The binder covers a surface built mostly from β-strands on the target, a lipocalin-like domain-containing protein from Flavobacterium. Nonpolar side chains mix with charged ones there, and loops border the site. The binder is a helical minibinder of 88 residues. All structures and binding effects described here are computed; none has been measured.

Target sequence: MKNSYIFILLIFAISSCSKKSALNPLLGDWKMKELVNNGNVSDKTTFTDDSIITVIDTEGKSIEIKGIYKFDRKNKSLEITTRSYNVNYKIVSIDDDHMDLEDAQSKKIFKYIRY

Starting binder: MSAEEFIEILLFIGYQNLRGYLSNGKISAKELKEYFRALMDLIDEMSEEKLEELRELREKDPNKVAEIIKMLVEERIKKRRRRRRRRR

Predicted starting complex, target first:
């Protein structure tokens, strides 16, 4: 009777380990490329495993926007949900240092670099 | 939805408008600071009743909300620029 429990636990452990090793290229800190080195406004975005924080700052005044995100690697899509809004991006490109996001509605492309 | 939650969405909508202006060349990076300050002040001055009106409108026509915020920010910029020029 207890042999099936041992079998199931081994299968579980293998699955859990492989899922946790998956790379998430979004993780970490990004800033909007167009605003780098002008000093007028900053747009900084940080991704964690399950959450996103965007800080937009000018003259010491800032807006902090917290939310969650859904990353679909197959379709190259990024959906960001806060308590107040939902926005959808297509990931045009992403590598270790650069990320280009296309707003699904406006089709405008916003460029980010690592920070 | 609380007023605080909707303030975040209006700030995001307003900022998305300004990012669009930057990307298509309607404003420069120097001007973005002035526009963003105007956006923050505009939303800070809105009544809870006005916020709720915009929240309900957004559910039906989010592009209209973006247009309203854009117009109000531009009107505030024009007013501030006229005041500065008269002082000089």
């Amino acid at each position: 009777m207890k042999n099936s429990y041992i079998f199931i636990l081994l299968i579980f452990a293998i699955s859990s380990c492989s899922k946790k090793s998956a790379l998430n290229p979004l993780l970490g800190d990004w800033k909007m490329k167009e605003l780098v080195n002008n000093g007028n406004v900053s747009d900084k975005t940080t991704f964690t495993d399950d959450s996103i924080i965007t800080v937009i700052d000018t003259e010491g005044k800032s807006i902090e926007i917290k939310g969650i995100y859904k990353f679909d690697r197959k379709n190259k899509s990024l959906e960001i949900t806060t308590r107040s809004y939902n926005v959808n991006y297509k990931i045009v490109s992403i590598d270790d240092d650069h990320m280009d996001l296309e707003d699904a509605q406006s089709k405008k492309i916003f460029k980010y670099i690592r920070y | 939805m609380s007023a605080e939650e909707f303030i975040e969405i209006l700030l995001f909508i307003g900022y998305q408008n300004l990012r669009g202006y930057l990307s298509n060349g309607k404003i420069s990076a120097k001007e973005l600071k002035e526009y963003f300050r105007a956006l923050m002040d505009l939303i800070d001055e809105m009544s809870e009743e006005k916020l709720e009106e915009l929240r309900e409108l957004r559910e039906k026509d989010p592009n209209k909300v973006a247009e309203i915020i854009k117009m109000l920010v531009e009107e505030r910029i024009k007013k501030r620029r006229r005041r500065r020029r008269r002082r000089r």

Each mutant is made from, and compared with, the incumbent, the best design up to that point.

## E8A/M40E

The binder's Glu8, in helix 1, grazes target Ser84, and Met40, in helix 2, packs against target Lys61. With both swapped, predicted affinity falls, and the mutant cannot be placed reliably. Glutamate might have paired with the lysine, but losing methionine's nonpolar surface may matter more. The swap at 8 could also be responsible.

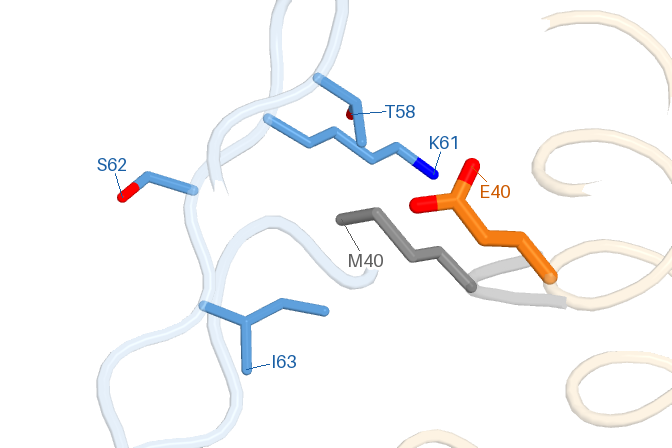
M40E near target Thr58, Lys61 and Ile63, with the old side chain gray, the new one orange and target residues blue. The close-ups each come from a single predicted structure, whose polar contacts are dashed; only those that persist from model to model count as bonds in the text.

## F6V/L22E

Both swaps are in helix 1, where Phe6 has no lasting target contact and Leu22 rests on target Leu35. This mutant is expected to be a much weaker binder, and it has no dependable pose. A carboxylate against leucine is the likelier culprit, though Phe6 could matter to the binder's own fold.

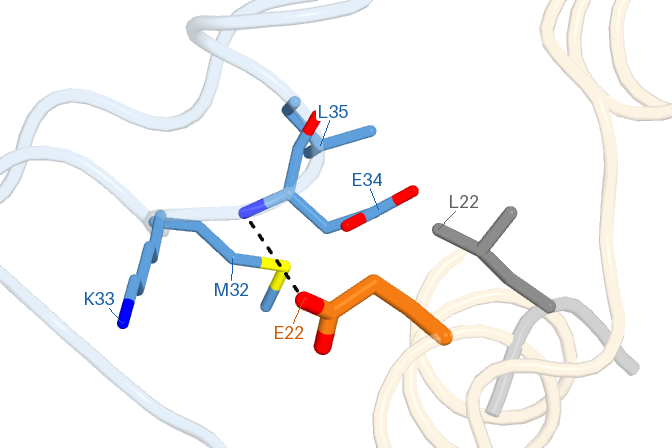
L22E beside target Met32, Glu34 and Leu35.

## Y15R/R19K

In helix 1, Tyr15 hydrogen-bonds to target Asp43 and packs on it and Ile56. Arg19, a turn along, forms a salt bridge with that aspartate, hydrogen-bonds to target Tyr112 and lies against Met32 and Phe110. The pair of swaps is predicted to impair binding, and the pose becomes uncertain. Positive charge alone seems insufficient around Asp43: arginine lacks tyrosine's ring, and lysine cannot reproduce arginine's spread of hydrogen bonds.

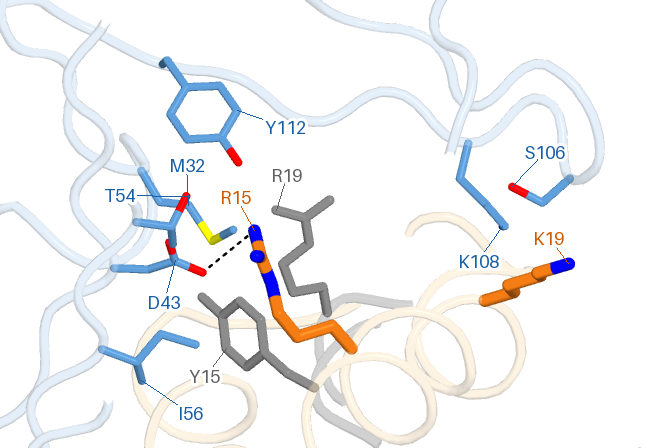
Y15R and R19K among target Met32, Asp43, Ile56 and Tyr112.

## F12M/R37D

Phe12, in helix 1, packs on target Ile65 and Tyr85, while Arg37, in helix 2, forms a salt bridge with target Glu59. The modelled interaction gets stronger. Met12 touches target Ile65 and Ser84, and Asp37 has no regular partner. Elsewhere, binder Ser23 reaches target Lys108 and binder Lys33 reaches target Val41. Flexible methionine may settle better than a rigid ring, but the credit cannot be divided. Both swaps are carried forward.

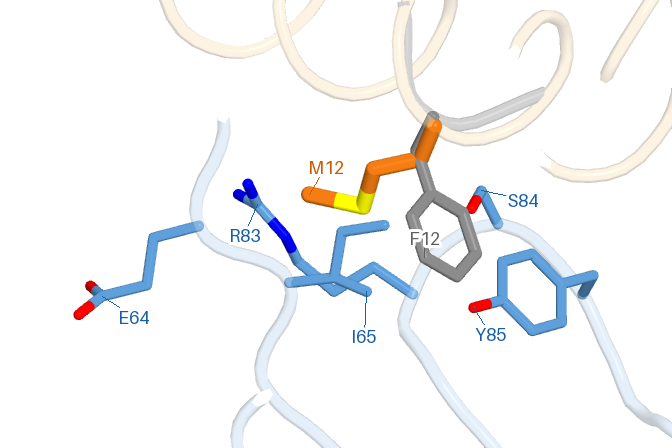
F12M near target Ile65, Ser84 and Tyr85, with the old binder superposed.

## Y15R

Here only Tyr15 changes, still the partner of target Asp43 and Ile56. Predicted affinity falls steeply, and no convincing pose emerges. This swap is therefore damaging even with Arg19 intact. The ring probably covers the isoleucine while presenting a hydroxyl to the aspartate, a combination arginine cannot match.

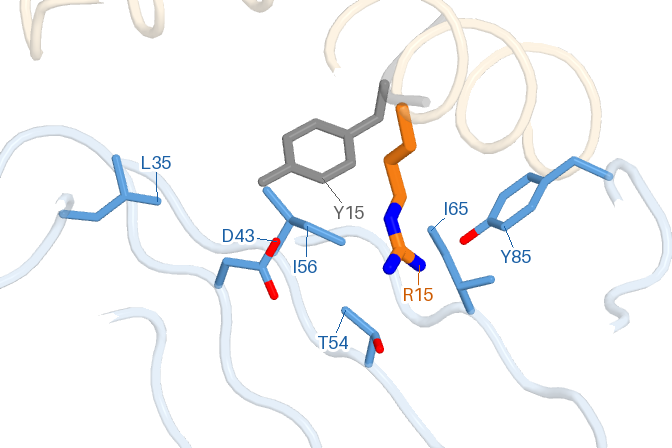
Y15R in superposition, near target Asp43, Thr54 and Ile56.

## Q16N/A29P

In the incumbent, Gln16 of helix 1 leans on target Tyr85, and Ala29 of helix 2 on target Glu34 and Asn38. The mutant is expected to be a weaker binder. Pro29 keeps alanine's contacts, whereas Asn16 slips off the tyrosine. Being a methylene shorter, asparagine may simply not reach, although proline could also contribute.

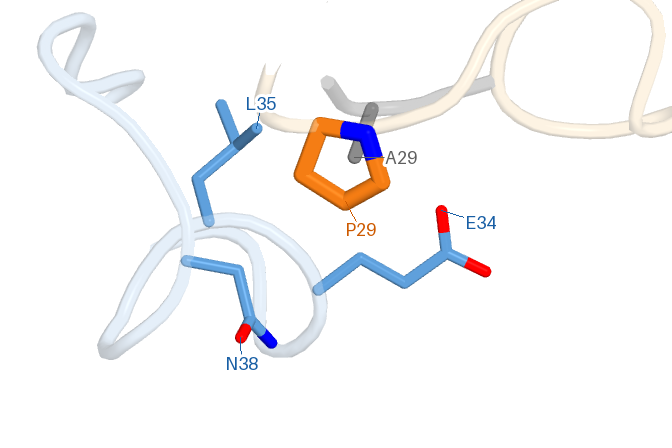
A29P next to target Glu34, Leu35 and Asn38.

## A29V

Ala29, against target Glu34 and Asn38, now becomes valine on its own. The swap is predicted to impair binding. Val29 keeps those neighbours and adds target Leu35, and binder Met40 picks up target Ile63, so the contacts do not explain the loss. A β-branched side chain may sit poorly at this point in the helix.

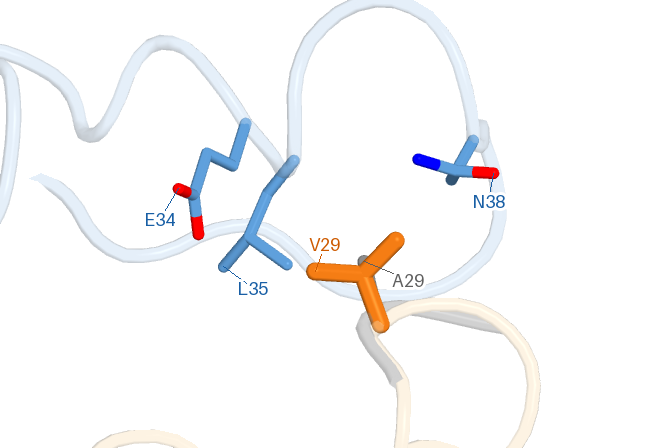
A29V with target Glu34, Leu35 and Asn38.

## Q16S/K30I

Gln16 packs on target Tyr85, and Lys30, in helix 2, just brushes target Asn38. With these swaps the modelled interaction gets weaker. Both new residues keep those contacts, but binder Ser23 leaves target Lys108. Serine may cover the tyrosine less well than glutamine does, though neither swap is isolated.

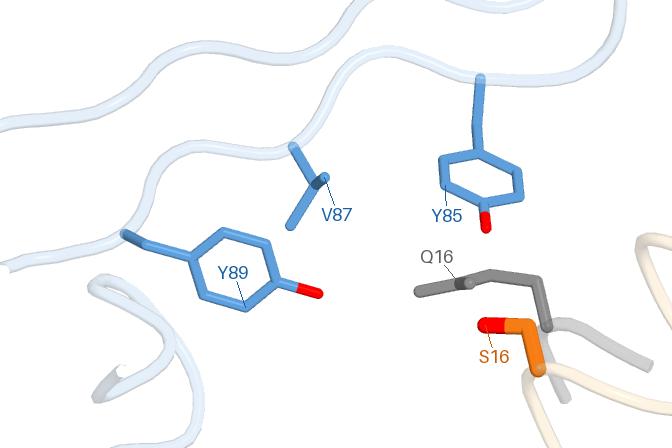
Q16S near target Tyr85, Val87 and Tyr89.

## L22Q

In the incumbent, Leu22 only skims target Glu34 and Phe110. Predicted affinity falls sharply with glutamine, and the binder's position can no longer be assigned with confidence. Such light contacts hardly account for this. Taken with the earlier glutamate mutant, it suggests a need for a nonpolar side chain, whether to shield the target's nonpolar patch or to support the binder's helices.

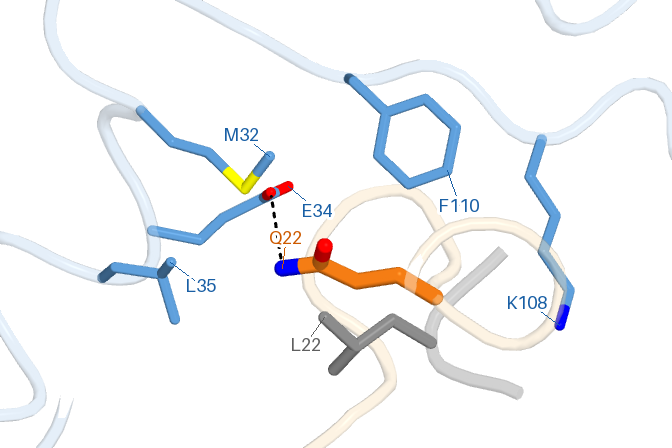
L22Q among target Glu34, Leu35 and Phe110.

## N24D

Asn24, in helix 1, has no persistent contact with the target. The aspartate mutant is expected to be a stronger binder. Asp24 packs on target Lys108 and forms a salt bridge with it, the likely source of the gain, since the swap adds charge with little change of shape. Other contacts adjust: binder Ile9 gains a backbone hydrogen bond to target Ser84, while binder Arg19 loses its salt bridge to target Asp43. N24D joins the incumbent.

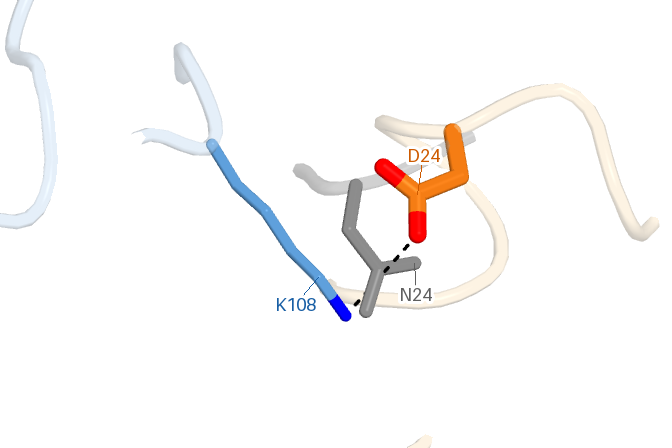
N24D and target Lys108, with the old binder superposed.

## M40Y/R55M

Met40 lies against target Lys61, and Arg55, in helix 3, stays clear of the target. Predicted affinity rises. Tyr40 keeps the lysine contact and Met55 makes none. Target Lys61 trades its salt bridge with binder Asp44 for one with Asp37, and binder Glu5 pairs with target Arg83. An aromatic face plausibly suits the lysine's long chain, but an indirect contribution from Met55 remains possible. Both swaps stay.

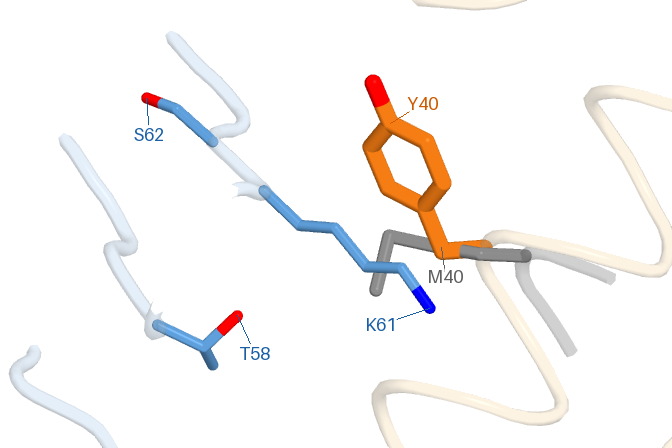
M40Y beside target Thr58, Lys61 and Ser62.

## Y15R/N63D

Tyr15 still engages target Asp43 and Ile56, whereas Asn63, in the binder's helix 4, has no stable target contact. The modelled interaction gets much weaker, leaving no trustworthy pose. Y15R did this alone, so the lost tyrosine is probably explanation enough.

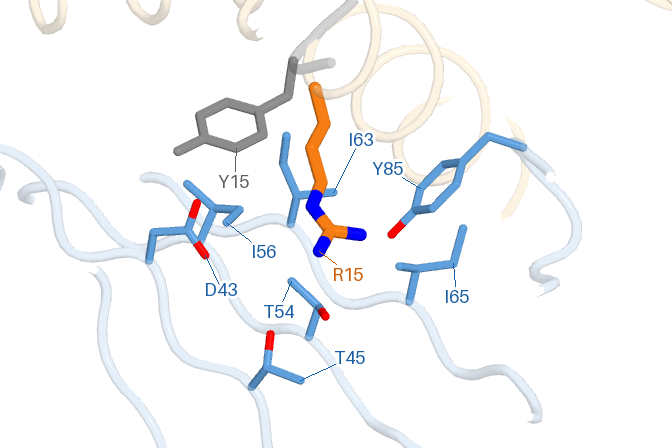
Y15R in superposition, among target Asp43, Ile56 and Ile65.

## L32F/R87S

Leu32, in helix 2, packs on target Leu35 and Val41, and Arg87, in helix 4, makes no sustained contact. These swaps are predicted to impair binding severely. Phe32 keeps both neighbours and Ser87 remains unengaged. Binder Lys33 and Asp37 pick up target Thr58, but in helix 1, Ile9 and Ile13 lose their links to target Ser84, and Met12 leaves target Ile63. The larger ring may tilt the binder, though R87S is not excluded.

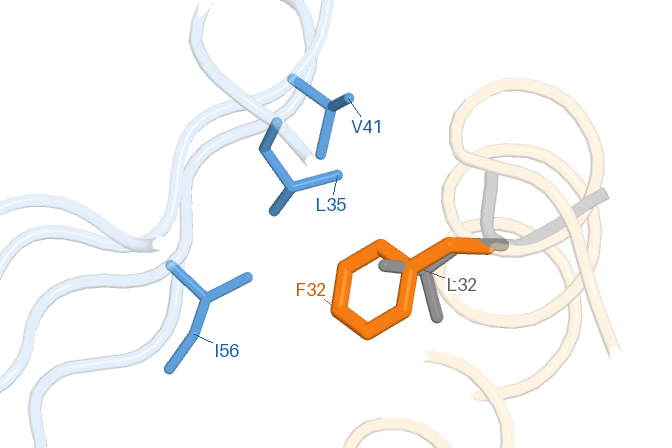
L32F with target Leu35, Val41 and Ile56.

## I9T/S23V

In helix 1, Ile9 packs on target Arg83 and Ser84, with a backbone hydrogen bond to the latter. Ser23 touches target Lys108 and Phe110 and hydrogen-bonds to the backbone of target Ile109. Predicted affinity falls, and the binder shifts. Thr9 now meets target Tyr85, and Val23 meets target Glu34 and Leu35. Valine has no hydroxyl and threonine offers less nonpolar surface, so either swap could loosen the original seating.

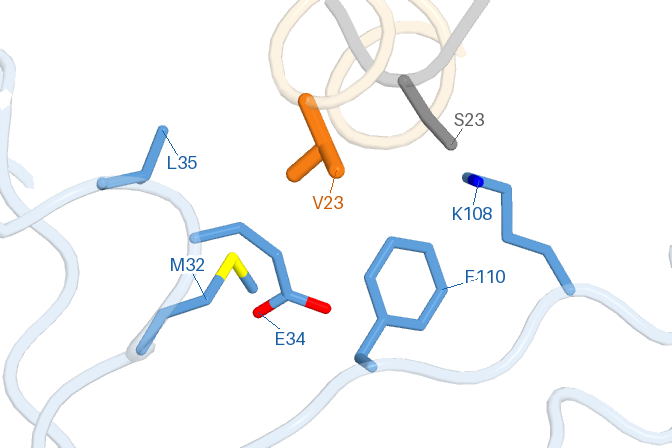
S23V near target Glu34, Leu35, Lys108 and Phe110, with the old binder superposed.

## A29P

Ala29, now resting on target Asn38, is the only residue swapped. Predicted affinity is essentially unchanged, and the incumbent stays. Pro29 keeps Asn38 and adds target Glu34. Its compact ring seems tolerated, which points toward Q16N in the earlier pairing, although the background has since changed.

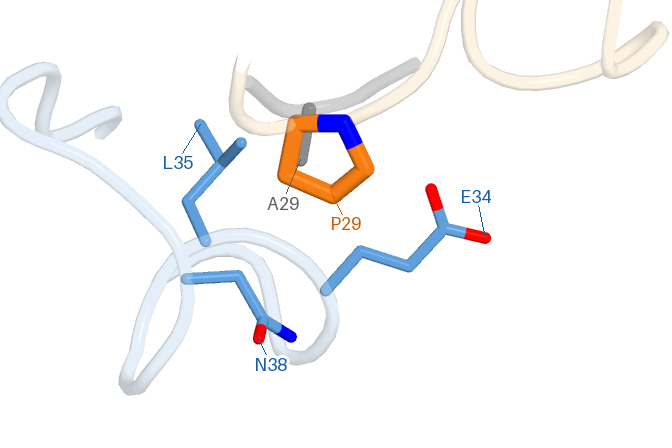
A29P alongside target Glu34, Leu35 and Asn38.

## L11I/Q16N

In helix 1, Leu11 packs on target Ile63 and Gln16 on target Tyr85. This mutant is expected to be a far weaker binder. Ile11 keeps its contact, but Asn16 again loses the tyrosine, and binder Ile9 and Ile13 lose their links to target Ser84. The short amide is a recurring suspect, and β-branching at 11 may add to the cost.

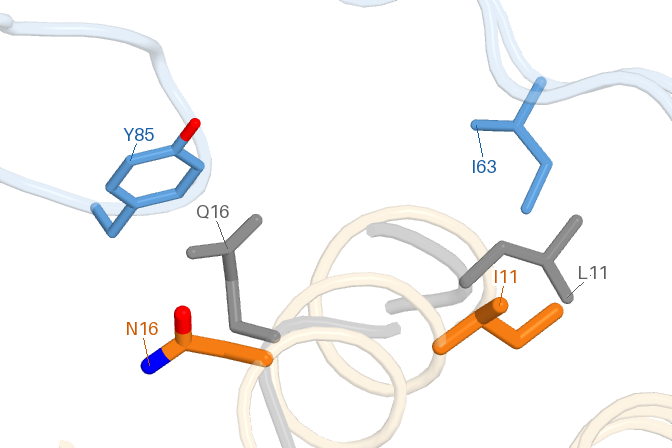
L11I and Q16N near target Ile63 and Tyr85.

## The resulting design

The best design overall carries F12M/N24D/R37D/M40Y/R55M. It is expected to be a much stronger binder than the starting design, and its modelled interface is well defined.

Final binder: MSAEEFIEILLMIGYQNLRGYLSDGKISAKELKEYFDALYDLIDEMSEEKLEELMELREKDPNKVAEIIKMLVEERIKKRRRRRRRRR

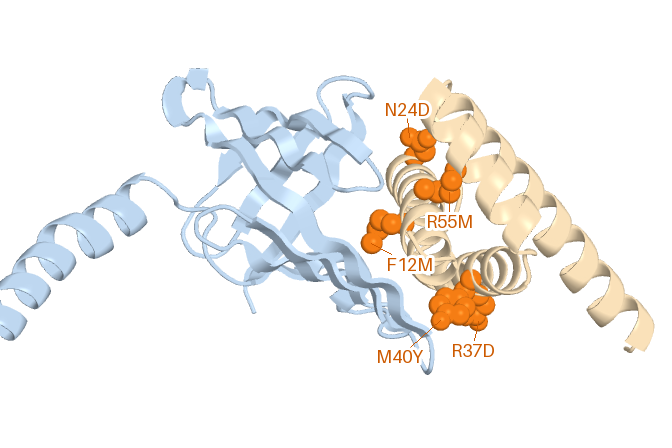
The final complex, with the target pale blue, the binder pale orange and side chains that differ from the start as orange spheres.

## What this target wants

The predictions favor an interface carried by helices 1 and 2. At its centre, binder Tyr15 and Arg19 share target Asp43, with the arginine's salt bridge present again in the final model. Nonpolar residues surround them: binder Leu11, Met12 and Phe36 (never swapped) cover target Ile56, Ile63 and Ile65 between them, and binder Leu22 and Leu32 meet target Leu35.

At the edges, the models favor acids facing the target's basic residues: binder Asp24 at Lys108, Glu5 at Arg83, and Asp37 and Asp41 at Lys61, which also packs against binder Tyr40. Only Asp24 is supported by an isolated swap. The binder's Ile9, Gln16 and Ser23 look worth keeping, and position 29 takes alanine or proline.

The clearest things to avoid, by these predictions, are arginine at binder position 15, a polar side chain at 22 and valine at 29. Shorter residues at 16, phenylalanine at 32 and glutamate at 40 are also suspect, though each is seen only alongside another swap.